# Substitutions in a minibinder against Algimonas N-acetyltransferase GCN5

Target, the N-acetyltransferase GCN5 from Algimonas: MTPRLLTPDDAEVMAVIHAACFDKPWPALDMTVHVARDLCLGIGAPLMSFAILRRSDIDAEILTVATDPRKRGQGLAGRVLRTAEAQFRVAGLRNIFLEVAEDNVSARTLYKRLGFVPIGRRPGYYARPQGRIAAITYSLEL

Starting binder, 66 residues in three helices: SETPDETVQRLFGLFEAMLKAAQEGNRKKLRVLWAVHQEQVAALSPEEREKFEAFLDARLARARQA

Predicted starting complex, target first:
């Protein structure tokens, strides 16, 4: 099962998966815009895991990564991100960046496993009901 | 011939039609419009691409500020 470029046909399932993963999910209409604007890669038919990545000059940023909770523990998000990394290396990009909430342990574990390293911290970046949480910036050199 | 602004405006109109087809569940129209959209995006100059991407970015930003 190989990661694939997503199309507008995937937008509804992207939104469903995202809503299962995040408190402030992105709706299907937003996913359609992302498919047109960004690199959207996913795995599965029906879709099980996907990432949205945005290129800017010589760098890229991971905007979101989401995996169907019923399909976790199979390394799917890692496979999607490895495919994006390979494409960006061929394209000559220098870095992939992301920001993630300090308390998002599962995402941080995935990024560290993929070779991302922390390069910055923004205290009080995310608002939570219980207070503010820092954002951690990670980088992968290509 | 079209100016860069006219080209971007026409492409944005095509994109809006695609979003409408998606909202209506008209999958055949969506796929046709997507194929045309991809061809036209591929033909954009760097200036035109930057302008078009700015329209898309603004649309996403407004949706997420609500």
């Amino acid at each position: 099962m190989t990661p694939r470029l997503l199309t507008p046909d995937d937008a509804e399932v992207m939104a469903v998966i995202h809503a299962a993963c995040f408190d402030k999910p992105w709706p299907a209409l937003d996913m359609t815009v992302h498919v047109a604007r960004d690199l959207c890669l996913g795995i599965g038919a029906p879709l099980m895991s996907f990432a949205i990545l945005r290129r800017s000059d010589i760098d890229a940023e991971i905007l979101t990564v989401a995996t169907d909770p019923r399909k976790r523990g199979q390394g799917l998000a890692g496979r999607v991100l490895r495919t994006a990394e390979a494409q960006f290396r061929v394209a000559g990009l220098r870095n992939i960046f992301l920001e993630v909430a300090e308390d998002n342990v599962s995402a941080r574990t995935l990024y560290k496993r993929l070779g991302f390293v922390p390069i910055g911290r923004r205290p009080g970046y995310y608002a939570r009901p219980q207070g503010r949480i820092a954002a951690i910036t990670y980088s992968l050199e290509l | 011939s079209e100016t860069p602004d006219e080209t971007v405006q026409r492409l944005f109109g095509l994109f809006e039609a695609m979003l409408k087809a998606a909202q209506e569940g008209n999958r055949k129209k969506l796929r046709v419009l997507w194929a045309v959209h991809q061809e036209q995006v591929a033909a954009l100059s760097p200036e035109e691409r930057e302008k078009f991407e700015a329209f898309l970015d603004a649309r996403l930003a407004r949706a997420r500020q609500a």

The starting site centred on a target helix that offered nonpolar surface at L29, V33 and A36, alongside polar D30, H34 and R37. Binder F15 and L19, in helix 1, and L56 and L60, in helix 3, covered this surface, while helix 2 lay against target P8 and D9. Binder E53 and D57 formed salt bridges with target R37, and binder R64, in the C-terminal tail, paired with target D30.

All structures and outcomes here are model predictions, and none has been checked by experiment.

## F15S + M18I

Predicted affinity was much lower with F15S + M18I, both in helix 1. The phenylalanine had covered target V33 and A36, whereas serine only grazed that helix. Isoleucine sat closer to target P8 and T32 than methionine had, and the binder shifted. Lost hydrophobic cover at position 15 was a likely cost.

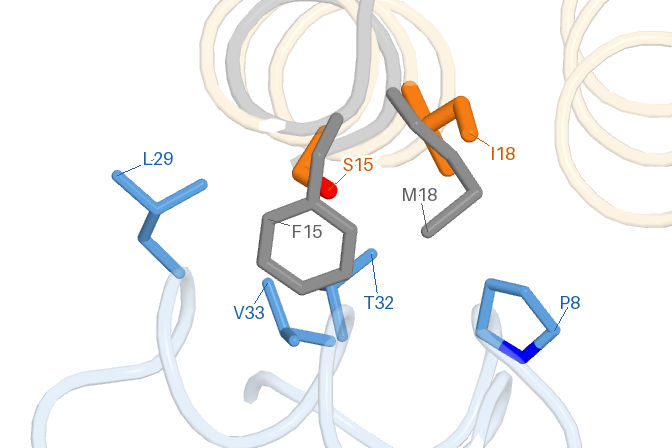
F15S + M18I near target P8, L29, T32 and V33, with the old binder overlaid on the new pose, old side chains gray, new ones orange and target residues blue. Only one of the repeated predictions is pictured each time, with dashes for its possible hydrogen bonds; a bond that most other predictions lack is treated as absent in the text.

## R59G + R64Y

R59G + R64Y lowered predicted affinity sharply from the start. In the tail, tyrosine kept the hydrogen bond to target H34 but could not replace the salt bridge to D30. Glycine removed only marginal contacts with target L29 and V33, although its flexibility may have destabilized helix 3.

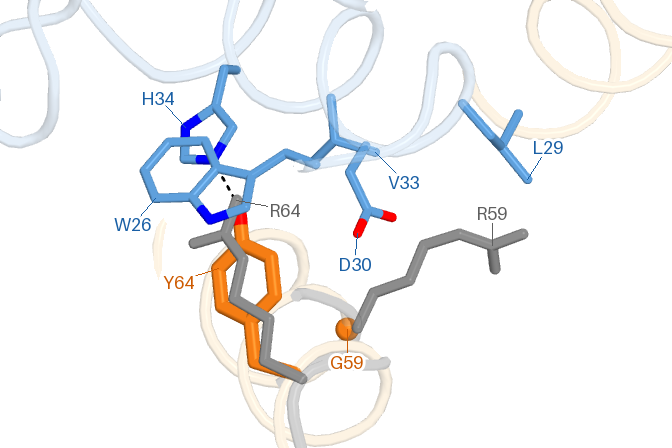
R59G + R64Y with target W26, L29, D30, V33 and H34.

## F15Y + L30F

With F15Y + L30F, predicted affinity fell far below that of the start. Tyrosine added contact with target T32, and phenylalanine, in helix 2, added target D9. However, the binder moved, and its L19, Q23 and R31 lost contacts. The larger side chains may have fitted only by displacing their neighbours.

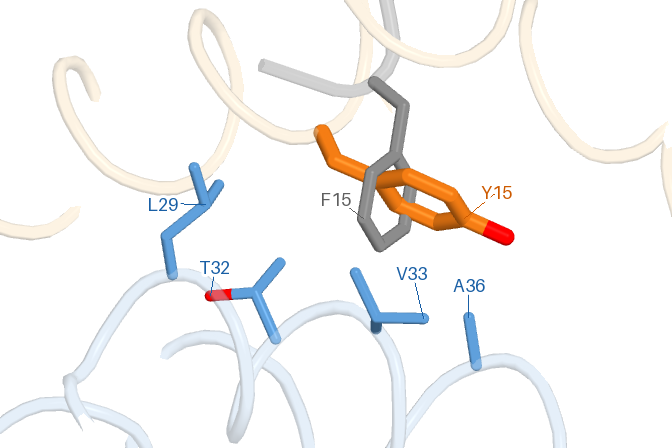
F15Y near target L29, T32, V33 and A36, with the old binder overlaid on the new pose.

## F15I + W34Y

F15I + W34Y gave higher predicted affinity and became the best design so far. Isoleucine lay against target T32 and V33 instead of V33 and A36. In helix 2, tyrosine kept the tryptophan's contacts with target P8 and A36 but gave up V35. As the binder shifted, its L19 reached target A28 and its A61 backbone hydrogen-bonded to target D30. Smaller, still largely nonpolar side chains may have let it settle better, though neither substitution was tried alone. Both were carried forward.

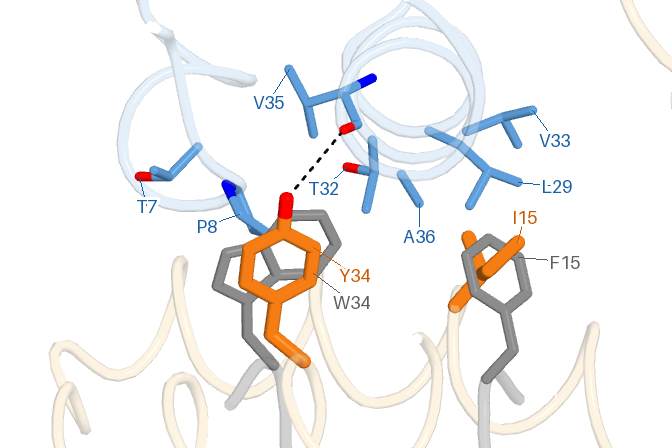
F15I + W34Y with target T7, P8, L29, T32, V33, V35 and A36.

## A22M + A63Q

Adding A22M + A63Q lowered predicted affinity. Both alanines had been at the fringe of the interface. Methionine, in helix 1, reached target A11 and E12, while glutamine, in the tail, met target Y125 and Y126 and hydrogen-bonded to the Y125 backbone. Binder M18 lost its contact with target P8, which may have offset these gains.

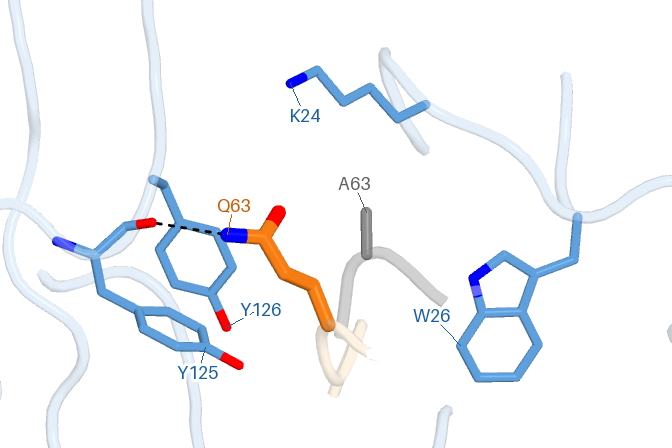
A63Q with target K24, W26, Y125 and Y126.

## A22M + R62G

Predicted affinity for A22M + R62G was lower than for the best design so far. Methionine spread over target D9, A11 and E12, and binder M18 again left target P8, suggesting that bulk at position 22 disturbed nearby packing. Glycine removed a positive charge near target R54, but also the tail arginine's contact with target W26.

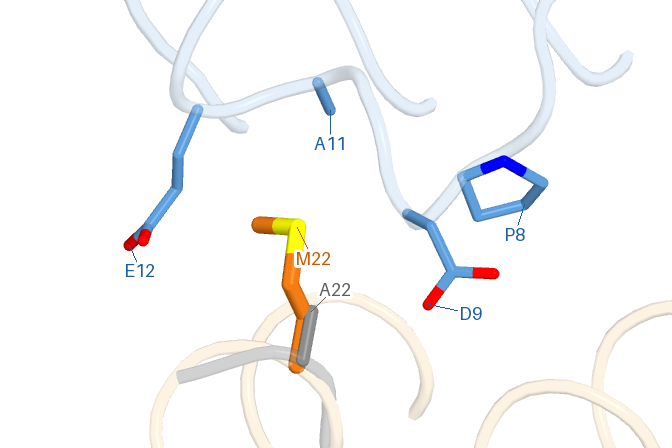
A22M with target P8, D9, A11 and E12.

## F12I + A22V

The helix 1 pair F12I + A22V produced a large drop in predicted affinity. Isoleucine lost the phenylalanine's light contact with target L29 and V33, and valine only brushed target P8 and E12. Elsewhere, binder I15, M18 and A61 lost their contacts with target T32, P8 and D30, respectively. Every enlargement of binder A22 had thus coincided with M18 leaving target P8.

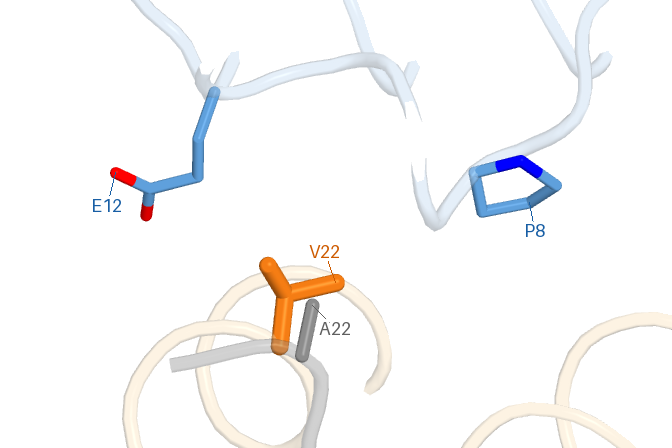
A22V with target P8 and E12.

## A61G + A63Q

Predicted affinity rose with A61G + A63Q, making this the best design so far. Position 61 gave up its backbone hydrogen bond to target D30. Where alanine had only skimmed target W26, glutamine rested against it and hydrogen-bonded to target D30 and H34. Binder R62 gained a salt bridge to target E99 and a hydrogen bond to Y125, though it also approached positively charged R122.

The same glutamine had found different partners when paired with A22M, so glycine's backbone freedom may have helped the tail take this route. Both substitutions were kept, alongside F15I + W34Y.

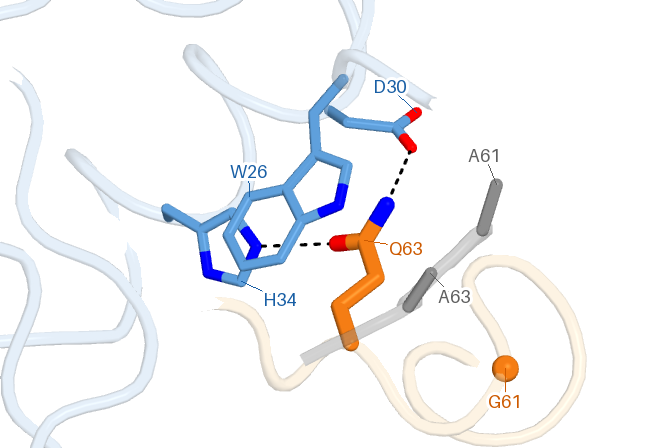
A61G + A63Q near target W26, D30 and H34, with the old binder overlaid on the new pose.

## E53R + D57N

E53R + D57N left predicted affinity much lower than in the best design so far. Both helix 3 acids had formed salt bridges with target R37. Asparagine still hydrogen-bonded to target R37 and R54, but arginine put a positive charge beside R37, and the binder shifted. Lost charge complementarity was the likely cause.

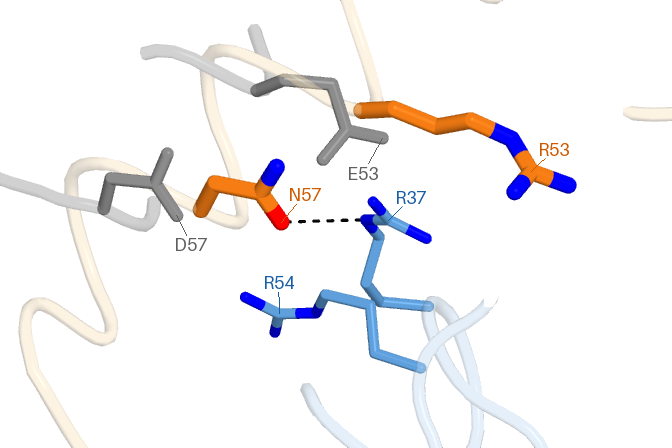
E53R + D57N with target R37 and R54.

## L56E + D57Q

A steep fall in predicted affinity followed L56E + D57Q. Glutamate made a salt bridge to target R37 but gave up the leucine's packing against V33. Glutamine lost the aspartate's bridge and only grazed target R54, while binder R62 lost its bridge to target E99. Moving the acid one position along helix 3 apparently could not repay these losses.

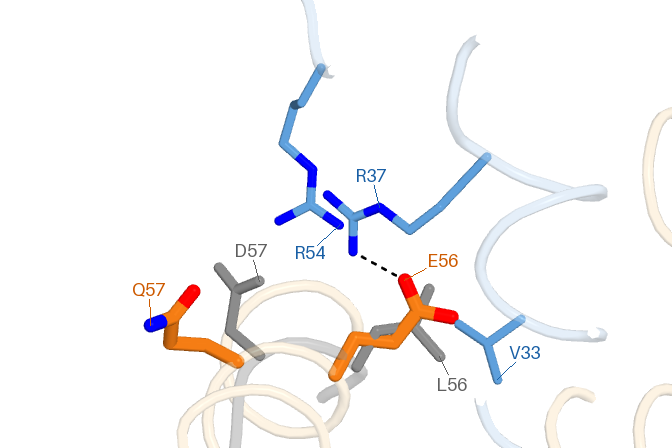
L56E + D57Q with target V33, R37 and R54.

## L56Y + D57L

For L56Y + D57L, predicted affinity was far lower. Tyrosine retained contact with target V33 and R37, but leucine at 57 could only lie against R37 without balancing its charge. Binder R62 and R64 also lost interactions with target E99. All three replacements of D57 had fared badly, suggesting that its charge mattered, although each came with another substitution.

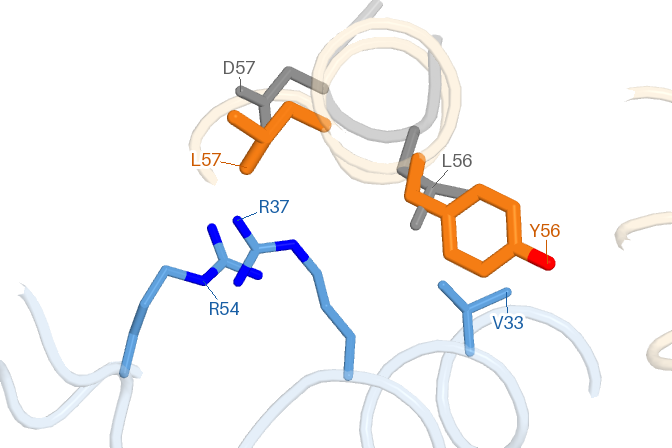
L56Y + D57L with target V33, R37 and R54.

## I15L + R64P

I15L + R64P reduced predicted affinity. Leucine kept target V33 but lost T32. In the best design so far, binder R64 had come to lie along target E61, L63 and E99, with a salt bridge to E61. Proline kept only the L63 contact and a backbone hydrogen bond to target Y126. Either substitution could have been responsible.

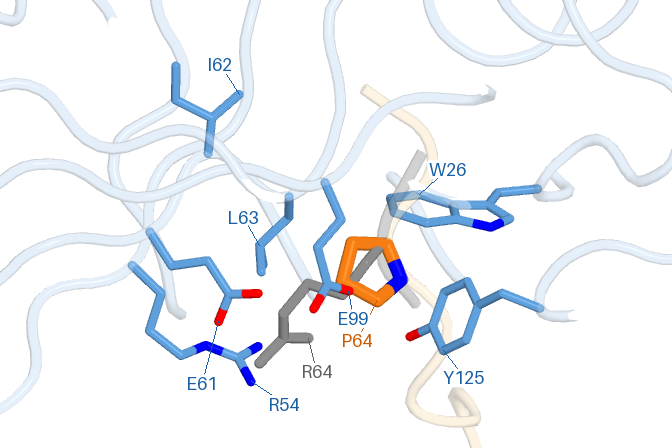
R64P with target W26, R54, E61, I62, L63, E99 and Y125.

## Q23K + K51R

Predicted affinity was essentially unchanged by Q23K + K51R, and the pair was not kept. Lysine in helix 1, like the glutamine before it, only brushed target E12. Position 51, in helix 3, had no lasting target contact with either side chain. Both positions appeared peripheral enough to accept another polar residue.

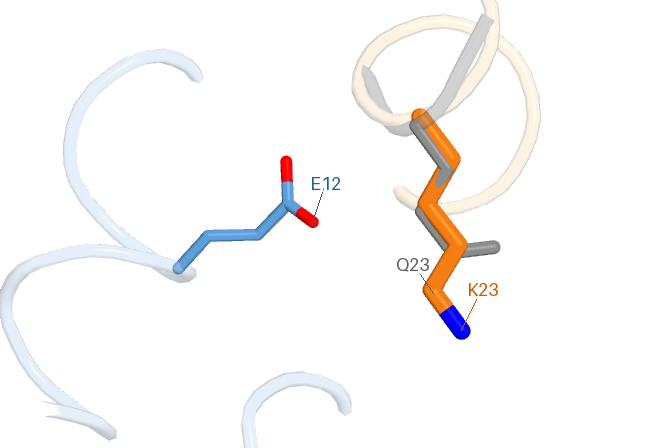
Q23K with target E12.

## I15M + Q23Y

The design with I15M + Q23Y had lower predicted affinity. Tyrosine remained at the edge of the site near target E12, while methionine, like leucine, kept target V33 but lost T32. Isoleucine's branching close to the backbone may have suited this spot. Reaching T32 was no guarantee in itself, since F15Y had done so too.

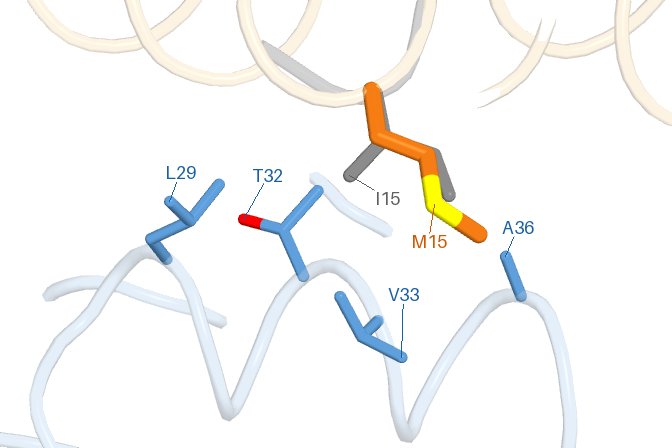
I15M with target L29, T32, V33 and A36.

## F12N + Q38R

F12N + Q38R brought predicted affinity down greatly. Asparagine lost the faint contacts with target L29 and V33, and position 38, in helix 2, exchanged a glancing contact with target A36 for one with L5. Binder L19 took over target T32 and V33 from binder I15, and binder M18 left target P8. A polar residue at position 12 may have disturbed the binder's own packing.

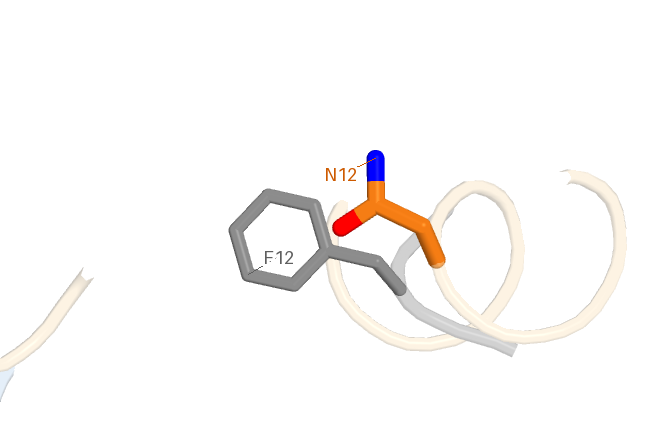
F12N, with the old binder overlaid on the new pose and no target residue near enough to draw.

## F12L + E53Y

With F12L + E53Y, predicted affinity stayed about level, and the best design so far was retained. Leucine made no stable target contact, and tyrosine replaced the salt bridge to target R37 with packing, so an acid at 53 appeared dispensable. Helix 1 contacts rearranged as they had with F12N + Q38R, so that rearrangement did not explain the different outcomes.

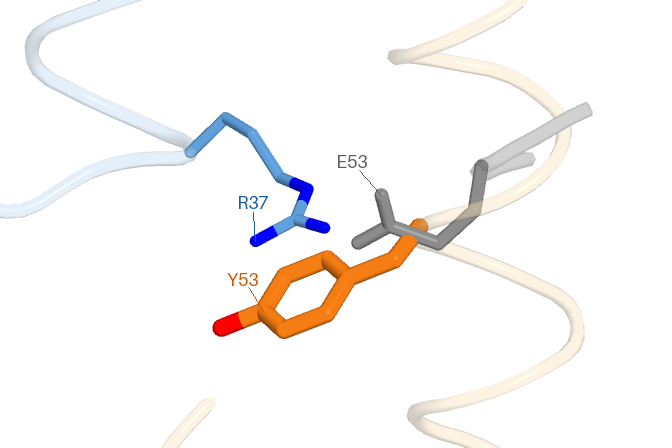
E53Y with target R37.

## M18I + L19G

Predicted affinity declined with M18I + L19G. Isoleucine preserved the methionine's contacts with target P8 and T32, but glycine gave up the leucine's hold on target A28 and L29. Lost nonpolar cover, or a less stable helix 1, probably outweighed gains such as a salt bridge between binder R31 and target D9.

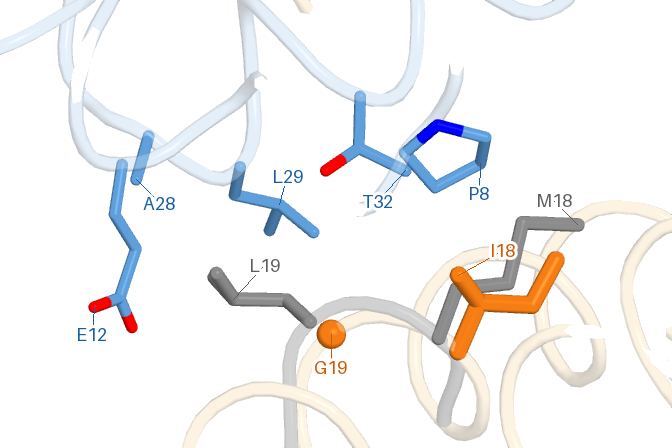
M18I + L19G with target P8, E12, A28, L29 and T32.

## F15I + W34Y + A61G + A63Q

The best design overall carried these four substitutions, with much higher predicted affinity than the start and a confidently modelled interface.

Final sequence: SETPDETVQRLFGLIEAMLKAAQEGNRKKLRVLYAVHQEQVAALSPEEREKFEAFLDARLGRQRQA

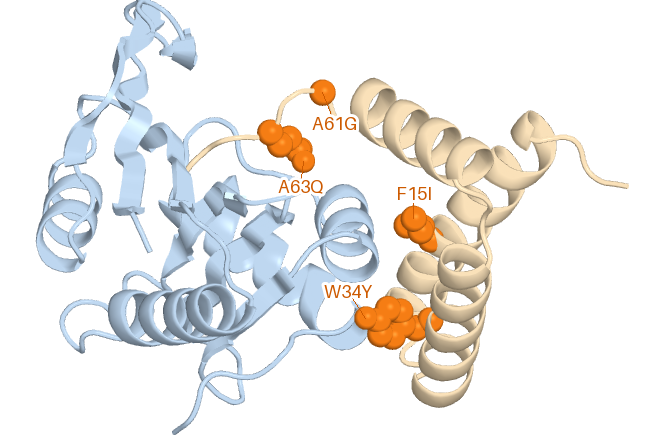
The final complex, with the target pale blue, the binder pale orange and side chains that differ from the start as orange spheres.

## What this target wants from a binder

Because substitutions came in pairs, preferences at single positions remain inferences. The predictions favored medium-sized hydrophobic side chains over the target helix from A28 to R37, supplied by binder I15, M18, L19, L56 and L60. Binder L30 and Y34 covered the area around target P8, with a small alanine nearby at 22. Opposite target R37, the models favored aspartate at binder 57, while 53 accepted glutamate or, in one pairing, tyrosine.

In the tail, they favored glycine at 61, glutamine at 63 to hydrogen-bond with target D30 and H34, and arginines at 62 and 64 to pair with target E99 and E61. Binder Q65 and A66 added backbone hydrogen bonds to target L63 and E99.

The predictions argued against shrinking binder 15 or 19 to serine or glycine, enlarging 22, making 12 polar, removing the charge at 57 or 64, or placing a positive side chain beside target R37. Extra contacts often came with lower predicted affinity when existing ones were displaced.